# Substitutions in a nanobody against a DnaA C-terminal domain protein

The target is a bacterial chromosomal replication initiator DnaA C-terminal domain-containing protein, possibly a single domain of it.

Target sequence: MPDHIHKEIPQQRSLGKSVEPEKVLEKAAGILNCDLDDIRHLRRISRSTKDDRDLLVYLIWKTCMLPNKGTGRLFGMTYSAVSHILSSMRTRMQKEYDLRAKYKHIYSLCKM

Starting nanobody, numbered sequentially along the chain: QVQLQESGGGLVQAGGSLRLSCVASGRISSSATMVWFRQAPGKERKFVAAIKRTRANSAESVKGRFTISRDNAKNTVHLQMNSLKPEDTAVYYCHSVDFSTLEAYWGKGTQVTVSS

The predicted pose of the binder on its target:
Amino acid sequence: MPDHIHKEIPQQRSLGKSVEPEKVLEKAAGILNCDLDDIRHLRRISRSTKDDRDLLVYLIWKTCMLPNKGTGRLFGMTYSAVSHILSSMRTRMQKEYDLRAKYKHIYSLCKM
Amino acid sequence: QVQLQESGGGLVQAGGSLRLSCVASGRISSSATMVWFRQAPGKERKFVAAIKRTRANSAESVKGRFTISRDNAKNTVHLQMNSLKPEDTAVYYCHSVDFSTLEAYWGKGTQVTVSS
Repeated sequence: MPDHIHKEIPQQRSLGKSVEPEKVLEKAAGILNCDLDDIRHLRRISRSTKDDRDLLVYLIWKTCMLPNKGTGRLFGMTYSAVSHILSSMRTRMQKEYDLRAKYKHIYSLCKM
Repeated sequence: QVQLQESGGGLVQAGGSLRLSCVASGRISSSATMVWFRQAPGKERKFVAAIKRTRANSAESVKGRFTISRDNAKNTVHLQMNSLKPEDTAVYYCHSVDFSTLEAYWGKGTQVTVSS
């Protein structure tokens, strides 16, 4: 009786121990003094909270290598909202020195 | 240049309390974020708590046990640590960052050791 041998899908990199998106997000949001519950649940957030949210979305996408759907689940938003934020942030990082410097500072603290 | 100096660390039994202080040698902007990090031997430096103006946040592992507070008149930040556990053993570092100016400072750290 022949049986078909099912190959397991190869496991993703073992980098899960070195990159934990929820822990990175907790650290980065804490440093920014940003309330994640507000970001996830409030219908209206201040411009400064929106700017911090967008920076956090960019950071998580860039450092944790999550697809946009995975990033969206962390923030309680759709794939297309994440995609819009990332497109905007990429442009802003090229043009805005202060934003880029703020990002680099947060990034360095998260990689400590 | 501003120097940050932590104090109040030491040896304490599990369940005990300590109060850490971080004093700045010069003026720190009232809009600066003050942060406590901790680092156990061989581990990455981890976020503990932060305060900016009146809003405080803390890591999930310390919520309900640690409270950060700030006295701008005295250029001092405190970390009240209650219900201490052996896993809280670390060097605790004070950090200041003003995201509008990008000025940032680190303290030298204070050792906290929690014995069972």

All structures and binding outcomes here are computed from modelled interfaces, not measured.

## Round 1: A59N + F99M

With A59N + F99M, predicted binding is far weaker than for the starting design. The binder's Phe99, in CDR3, originally rests against target Ile31, Leu32, Lys102, His105 and Ile106, while Ala59 in CDR2 only grazes target Glu26. The variant has no reliable placement. Flexible methionine may fill this largely nonpolar patch less well than a flat ring, though the two substitutions cannot be separated.

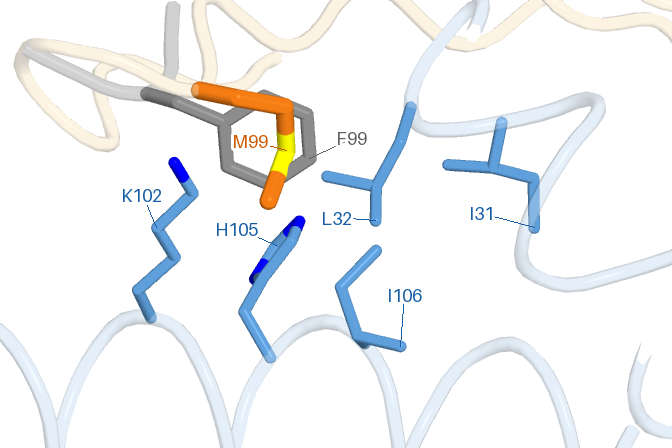
F99M beside target Ile31, Leu32, Lys102, His105 and Ile106, with the old side chain gray, the new one orange and target residues blue. Dashes in these pictures mark polar contacts in a single prediction; the text counts only contacts that most of the models share.

## Round 2: V97I + L102M

The CDR3 pair V97I + L102M comes out ahead in the prediction. Ile97 keeps valine's contact with target His105 while adding a carbon. Met102 retains leucine's contacts with target Ala101 and Lys102 and also reaches His105. Fuller coverage of this histidine plausibly explains the gain, and both substitutions enter the running best.

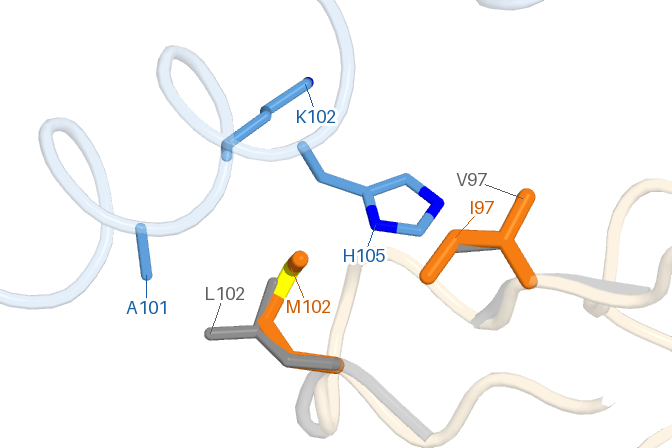
L102M and V97I with target Ala101, Lys102 and His105.

## Round 3: T101N + A104G

Predicted affinity decreases with T101N + A104G, both in CDR3. Neither threonine nor asparagine at binder position 101 touches the target consistently, and Gly104 gives up alanine's light contact with target His105. Elsewhere, backbone hydrogen bonds from framework Arg45 to target Met112 and from Glu60 to target Glu26 disappear. A looser loop might disturb how the binder sits.

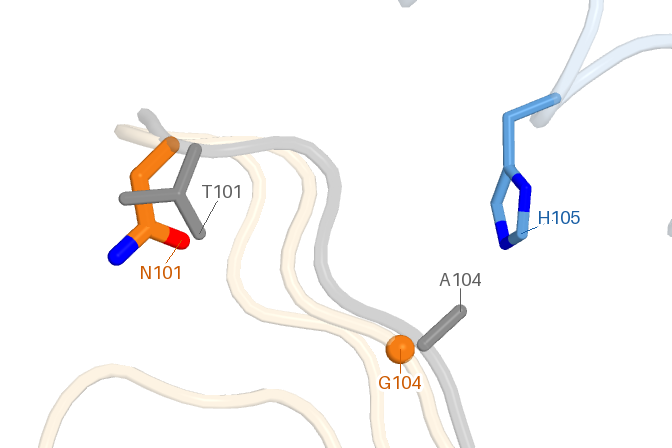
A104G and T101N with target His105.

## Round 4: A50H + F99E

A50H + F99E is much less likely to bind, by the model. No dependable pose emerges. Histidine adds a ring in CDR2 where Ala50 just brushes target Gly30, and glutamate puts a charge where Phe99 meets target Ile31, Leu32 and Ile106. Either crowding or the cost of burying that charge could be responsible.

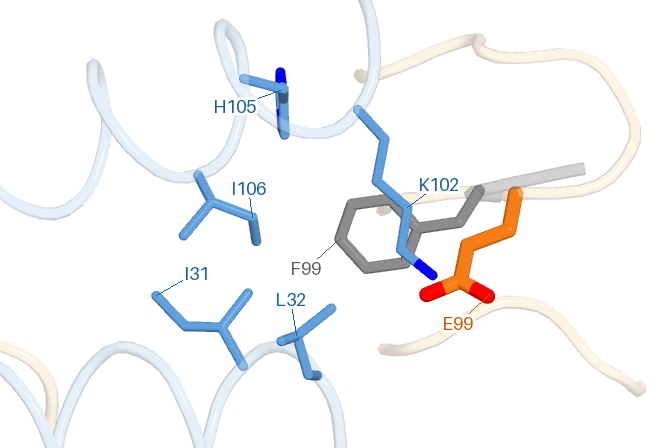
F99E, laid onto the earlier pose, with target Ile31, Leu32, Lys102, His105 and Ile106.

## Round 5: I97P + A104G

The prediction puts I97P + A104G far behind the running best. The binder's Ile97 and Ala104 both adjoin target His105, and without them the model cannot settle on a complex. Proline restricts the backbone and removes its amide hydrogen, while glycine adds freedom, so together they may reshape CDR3.

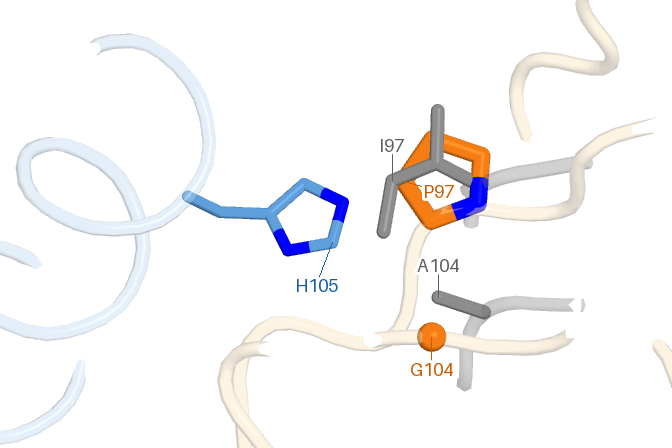
I97P and A104G with target His105.

## Round 6: N57D + A104S

N57D + A104S gives weaker predicted binding. In CDR2, Asn57 lies against target Gly30 and hydrogen-bonds to its backbone, whereas Asp57 only skims Gly30 and Asn33. Aspartate cannot donate a hydrogen bond to a backbone carbonyl, which may explain the loss. Ser104 touches target His105 as lightly as alanine does.

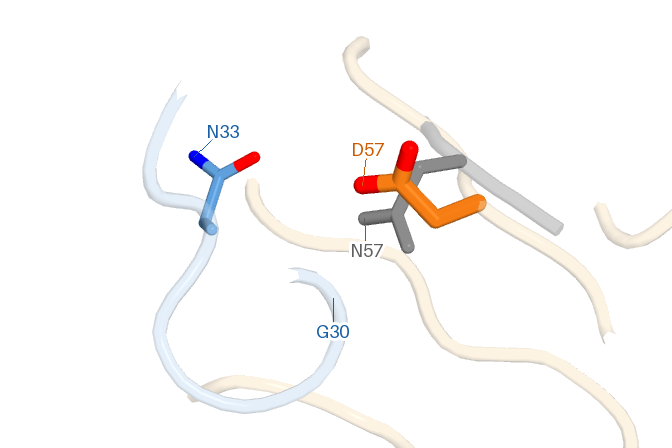
N57D with target Gly30 and Asn33.

## Round 7: A50Y + S58N

For the CDR2 pair A50Y + S58N, predicted affinity decreases sharply. The model finds no convincing pose. The binder's Ser58 has no lasting target contact to lose, so suspicion falls on Tyr50. Target Gly30 has no side chain and allows a close approach, which a bulky ring could obstruct.

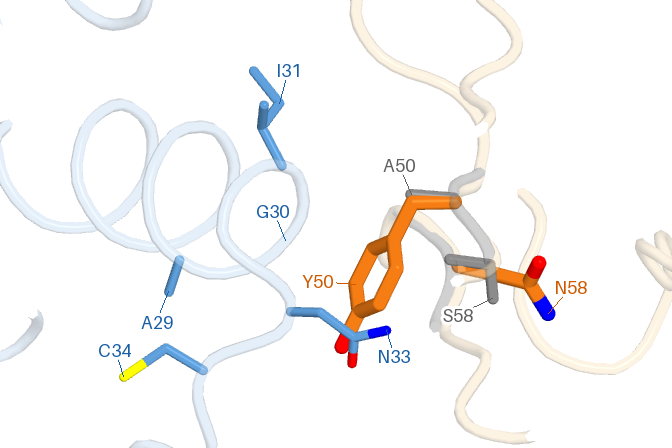
A50Y and S58N, laid onto the earlier pose, with target Ala29, Gly30, Ile31, Asn33 and Cys34.

## Round 8: A50H + N57L

The model rates A50H + N57L as far less likely to bind. Its placement is uncertain, so no new contacts can be read. Both binder positions face target Gly30: histidine again brings bulk to position 50, and leucine cannot make the side-chain hydrogen bond that Asn57 provides.

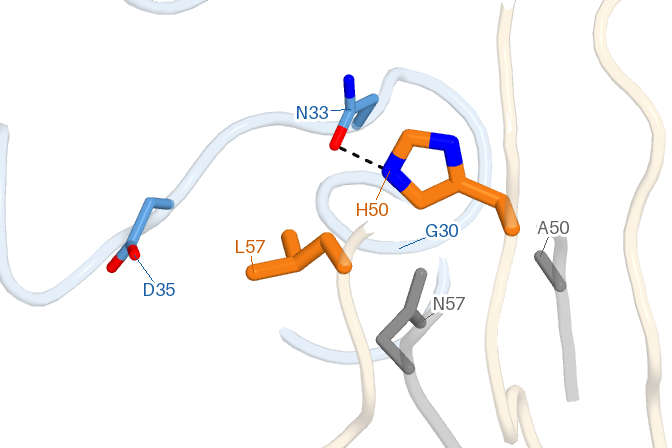
A50H and N57L with target Gly30, Asn33 and Asp35.

## Round 9: R55L + F99R

Predicted binding is much weaker with R55L + F99R. In CDR2, Arg55 lies along target Asn33 and Asp35, forming a salt bridge with the latter that leucine cannot make. Arg99 brings a positive charge to the nonpolar patch, close to target Lys102. With no trustworthy pose, the share of each substitution is unknown.

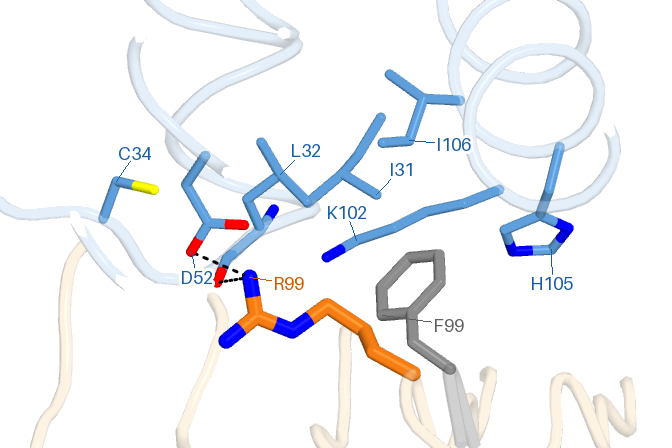
F99R with target residues including Ile31, Leu32, Lys102, His105 and Ile106.

## Round 10: T33L + R55P

T33L + R55P falls far behind in the prediction. In CDR1, Leu33 makes firmer contact with target Ile31 than threonine does. Pro55 keeps a backbone hydrogen bond to target Asn33 but loses arginine's packing and its salt bridge to Asp35. The binder's Asn57 gains packing and a hydrogen bond with Asn33, while its Lys52 loses contact there. The rearranged CDR2 may cost more than the new contacts return.

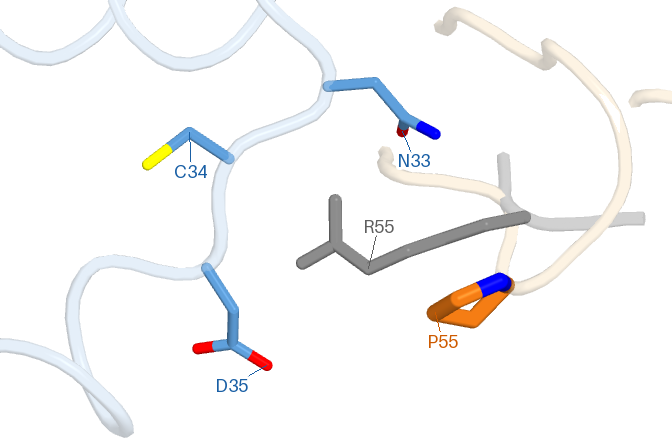
R55P with target Asn33, Cys34 and Asp35.

## Round 11: N57Y + I97L

With N57Y + I97L, predicted affinity drops steeply. The variant cannot be placed with confidence. Tyrosine replaces the binder's small amide at target Gly30 with a large ring, and leucine moves the branch point of the side chain facing target His105. Either shape could fit poorly.

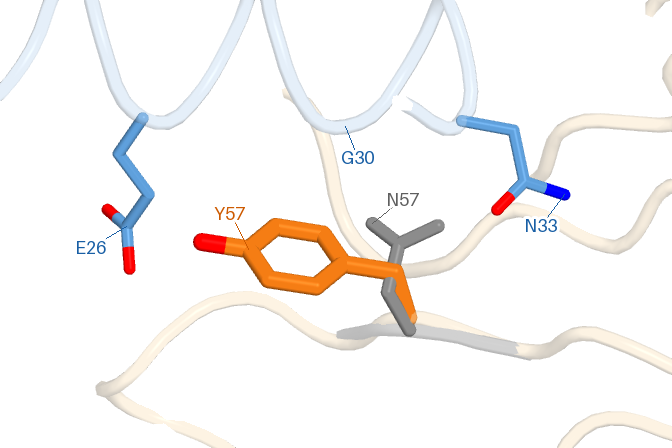
N57Y, laid onto the earlier pose, with target Glu26, Gly30 and Asn33.

## Round 12: R55P + I97E

R55P + I97E leaves the design much less likely to bind, by the model. No credible complex forms. Proline again removes the long side chain beside target Asn33 and Asp35, and glutamate replaces nonpolar contact with target His105. A charge near histidine can be useful, but nothing suggests that it helps here.

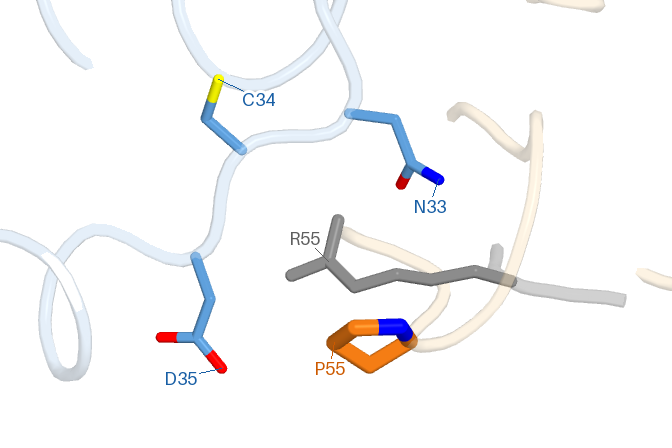
R55P with target Asn33, Cys34 and Asp35.

## Round 13: A50L + K52L

The CDR2 pair A50L + K52L has far weaker predicted binding. Leu50 reaches target Ile31 and Leu52 keeps lysine's contact with target Asn33, but the whole binder shifts. Framework Phe37 trades target Ile31 for Met112, Phe47 leaves target Gly30, and Arg45 loses its backbone hydrogen bond with Met112. Leu50 may act as a wedge, gaining a contact at the framework's expense.

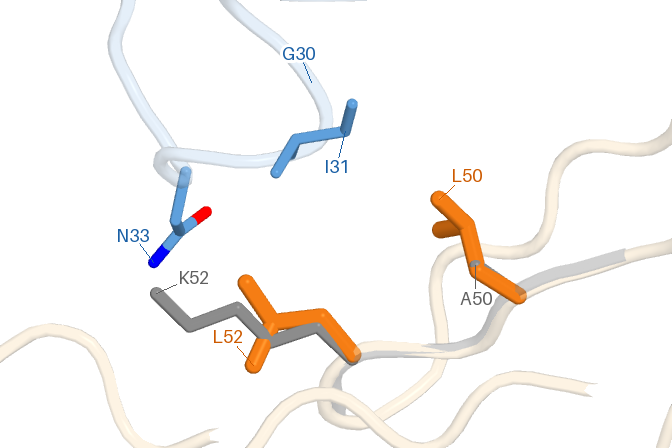
K52L and A50L with target Gly30, Ile31 and Asn33, the old binder laid onto the new pose.

## Round 14: R55K + E103R

Predicted affinity increases with R55K + E103R. Lys55 keeps the backbone hydrogen bond to target Asn33 but lacks arginine's packing and the salt bridge to Asp35, and the binder's Lys52 also loses touch with Asn33. Position 103 in CDR3 has no consistent target contact before or after. The contacts do not explain the gain, though they show that the salt bridge is dispensable in this design. Both substitutions join the running best.

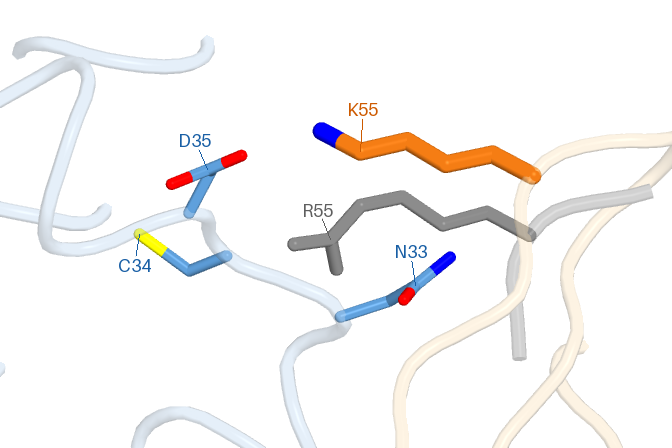
R55K with target Asn33, Cys34 and Asp35.

## Round 15: N57L + F99S

N57L + F99S comes out far behind in the prediction. The model gives it no settled pose. In the running best, Asn57 now only brushes target Ala29, Gly30 and Asn33, while Phe99 still lies against target Leu32, Lys102, His105 and Ile106. Small, polar serine probably leaves that patch uncovered, although leucine may contribute too.

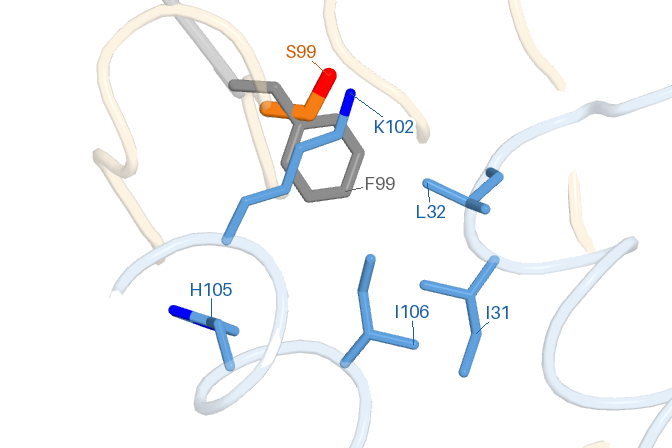
F99S with target Ile31, Leu32, Lys102, His105 and Ile106.

## Round 16: A50L + F99W

Predicted binding weakens greatly with A50L + F99W. Leu50 presses against target Gly30, Ile31 and Asn33, while Trp99 keeps target Lys102, His105 and Ile106 but misses Leu32. The binder's Phe37 loses target Ile31, and Arg45 loses its backbone hydrogen bonds to target Lys27 and Met112. The larger side chains seem to pry the framework away.

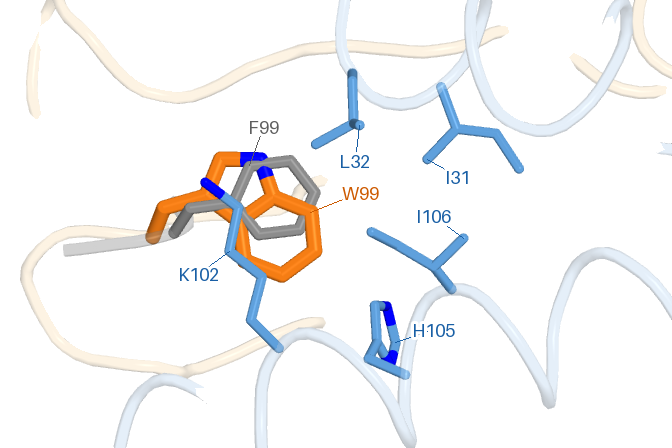
F99W with target Ile31, Leu32, Lys102, His105 and Ile106.

## Round 17: N57Y + F99W

By the model, N57Y + F99W is less likely to bind. Tyr57 sits against target Gly30, Trp99 covers phenylalanine's patch plus target Ile31, and the binder's Lys52 regains target Asn33. Yet Arg45 again loses its hydrogen bonds to target Lys27 and Met112. Since both tryptophan variants share that loss, the bigger ring may alter how the binder is seated.

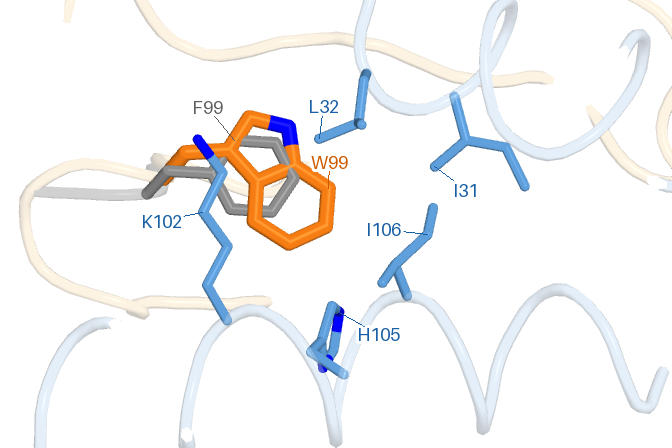
F99W with target Ile31, Leu32, Lys102, His105 and Ile106.

## Round 18: A50S + N57M

With A50S + N57M, predicted binding is stronger. Where alanine only grazes the target, Ser50 hydrogen-bonds to the Gly30 backbone and to Asn33. Met57 extends along target Asn33 and Cys34, and the binder's Lys52 returns to Asn33. The binder's Phe47 loses contact with target Ile31, as does His95 with target Leu109. A small hydroxyl and an unbranched chain appear to suit this tight, partly polar site, and both are carried forward.

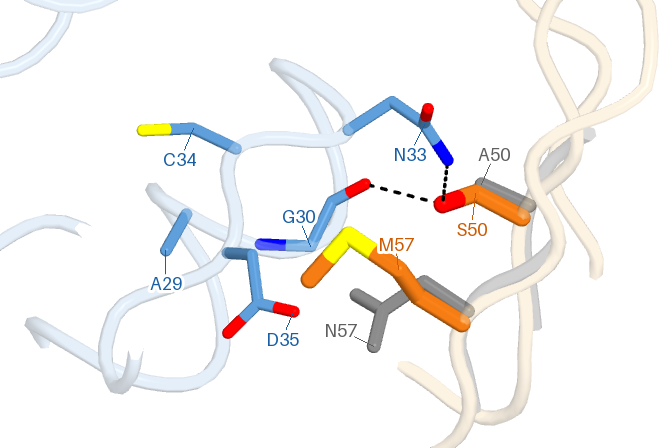
N57M and A50S with target Ala29, Gly30, Asn33, Cys34 and Asp35.

## What the target wants from a binder

The overall best design comes from round 18 and carries A50S + R55K + N57M + V97I + L102M + E103R. It is far ahead of the start in the prediction, with a confidently modelled interface.

Final sequence: QVQLQESGGGLVQAGGSLRLSCVASGRISSSATMVWFRQAPGKERKFVASIKRTKAMSAESVKGRFTISRDNAKNTVHLQMNSLKPEDTAVYYCHSIDFSTMRAYWGKGTQVTVSS

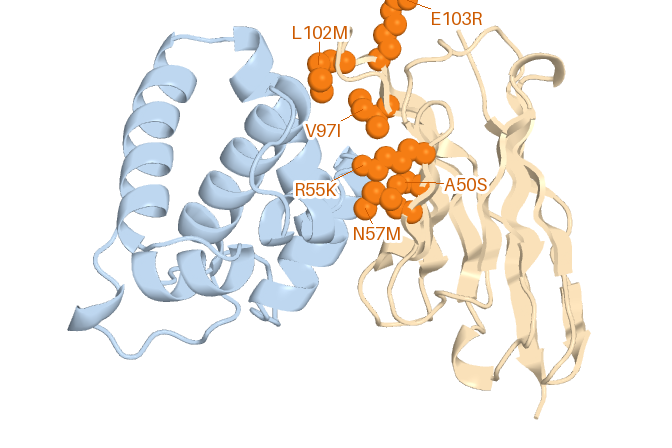
The whole final complex, with the target pale blue, the binder pale orange and side chains that differ from the start as orange spheres.

Every round changes a pair of residues, so preferences at single positions are inferences.

On the target's helical surface, the predictions favor nonpolar CDR3 side chains of the right size. Phe99 covers target Ile31, Leu32, Lys102, His105 and Ile106, and every variant replacing it falls behind. Ile97 and Met102 flank target His105, which also hydrogen-bonds to the binder's His95.

Around target Gly30 and the loop at Asn33 and Cys34, they favor a small hydrogen-bonding residue at binder position 50 and slender, flexible side chains nearby: Lys52, Lys55 and Met57. A salt bridge to target Asp35 appears optional.

They also favor preserving the framework's contacts. Phe37, Phe47 and Trp106 together cover target Lys27, Gly30, Ile31, Leu109 and Met112, and Arg45 makes backbone hydrogen bonds with Lys27 and Met112.

The predictions argue against bulk at binder position 50, proline or leucine at 55, aspartate, leucine or tyrosine at 57, proline, leucine or glutamate at 97, and glycine or serine at 104. Above all, they disfavor new local contacts that come at the cost of the framework's hold on the target.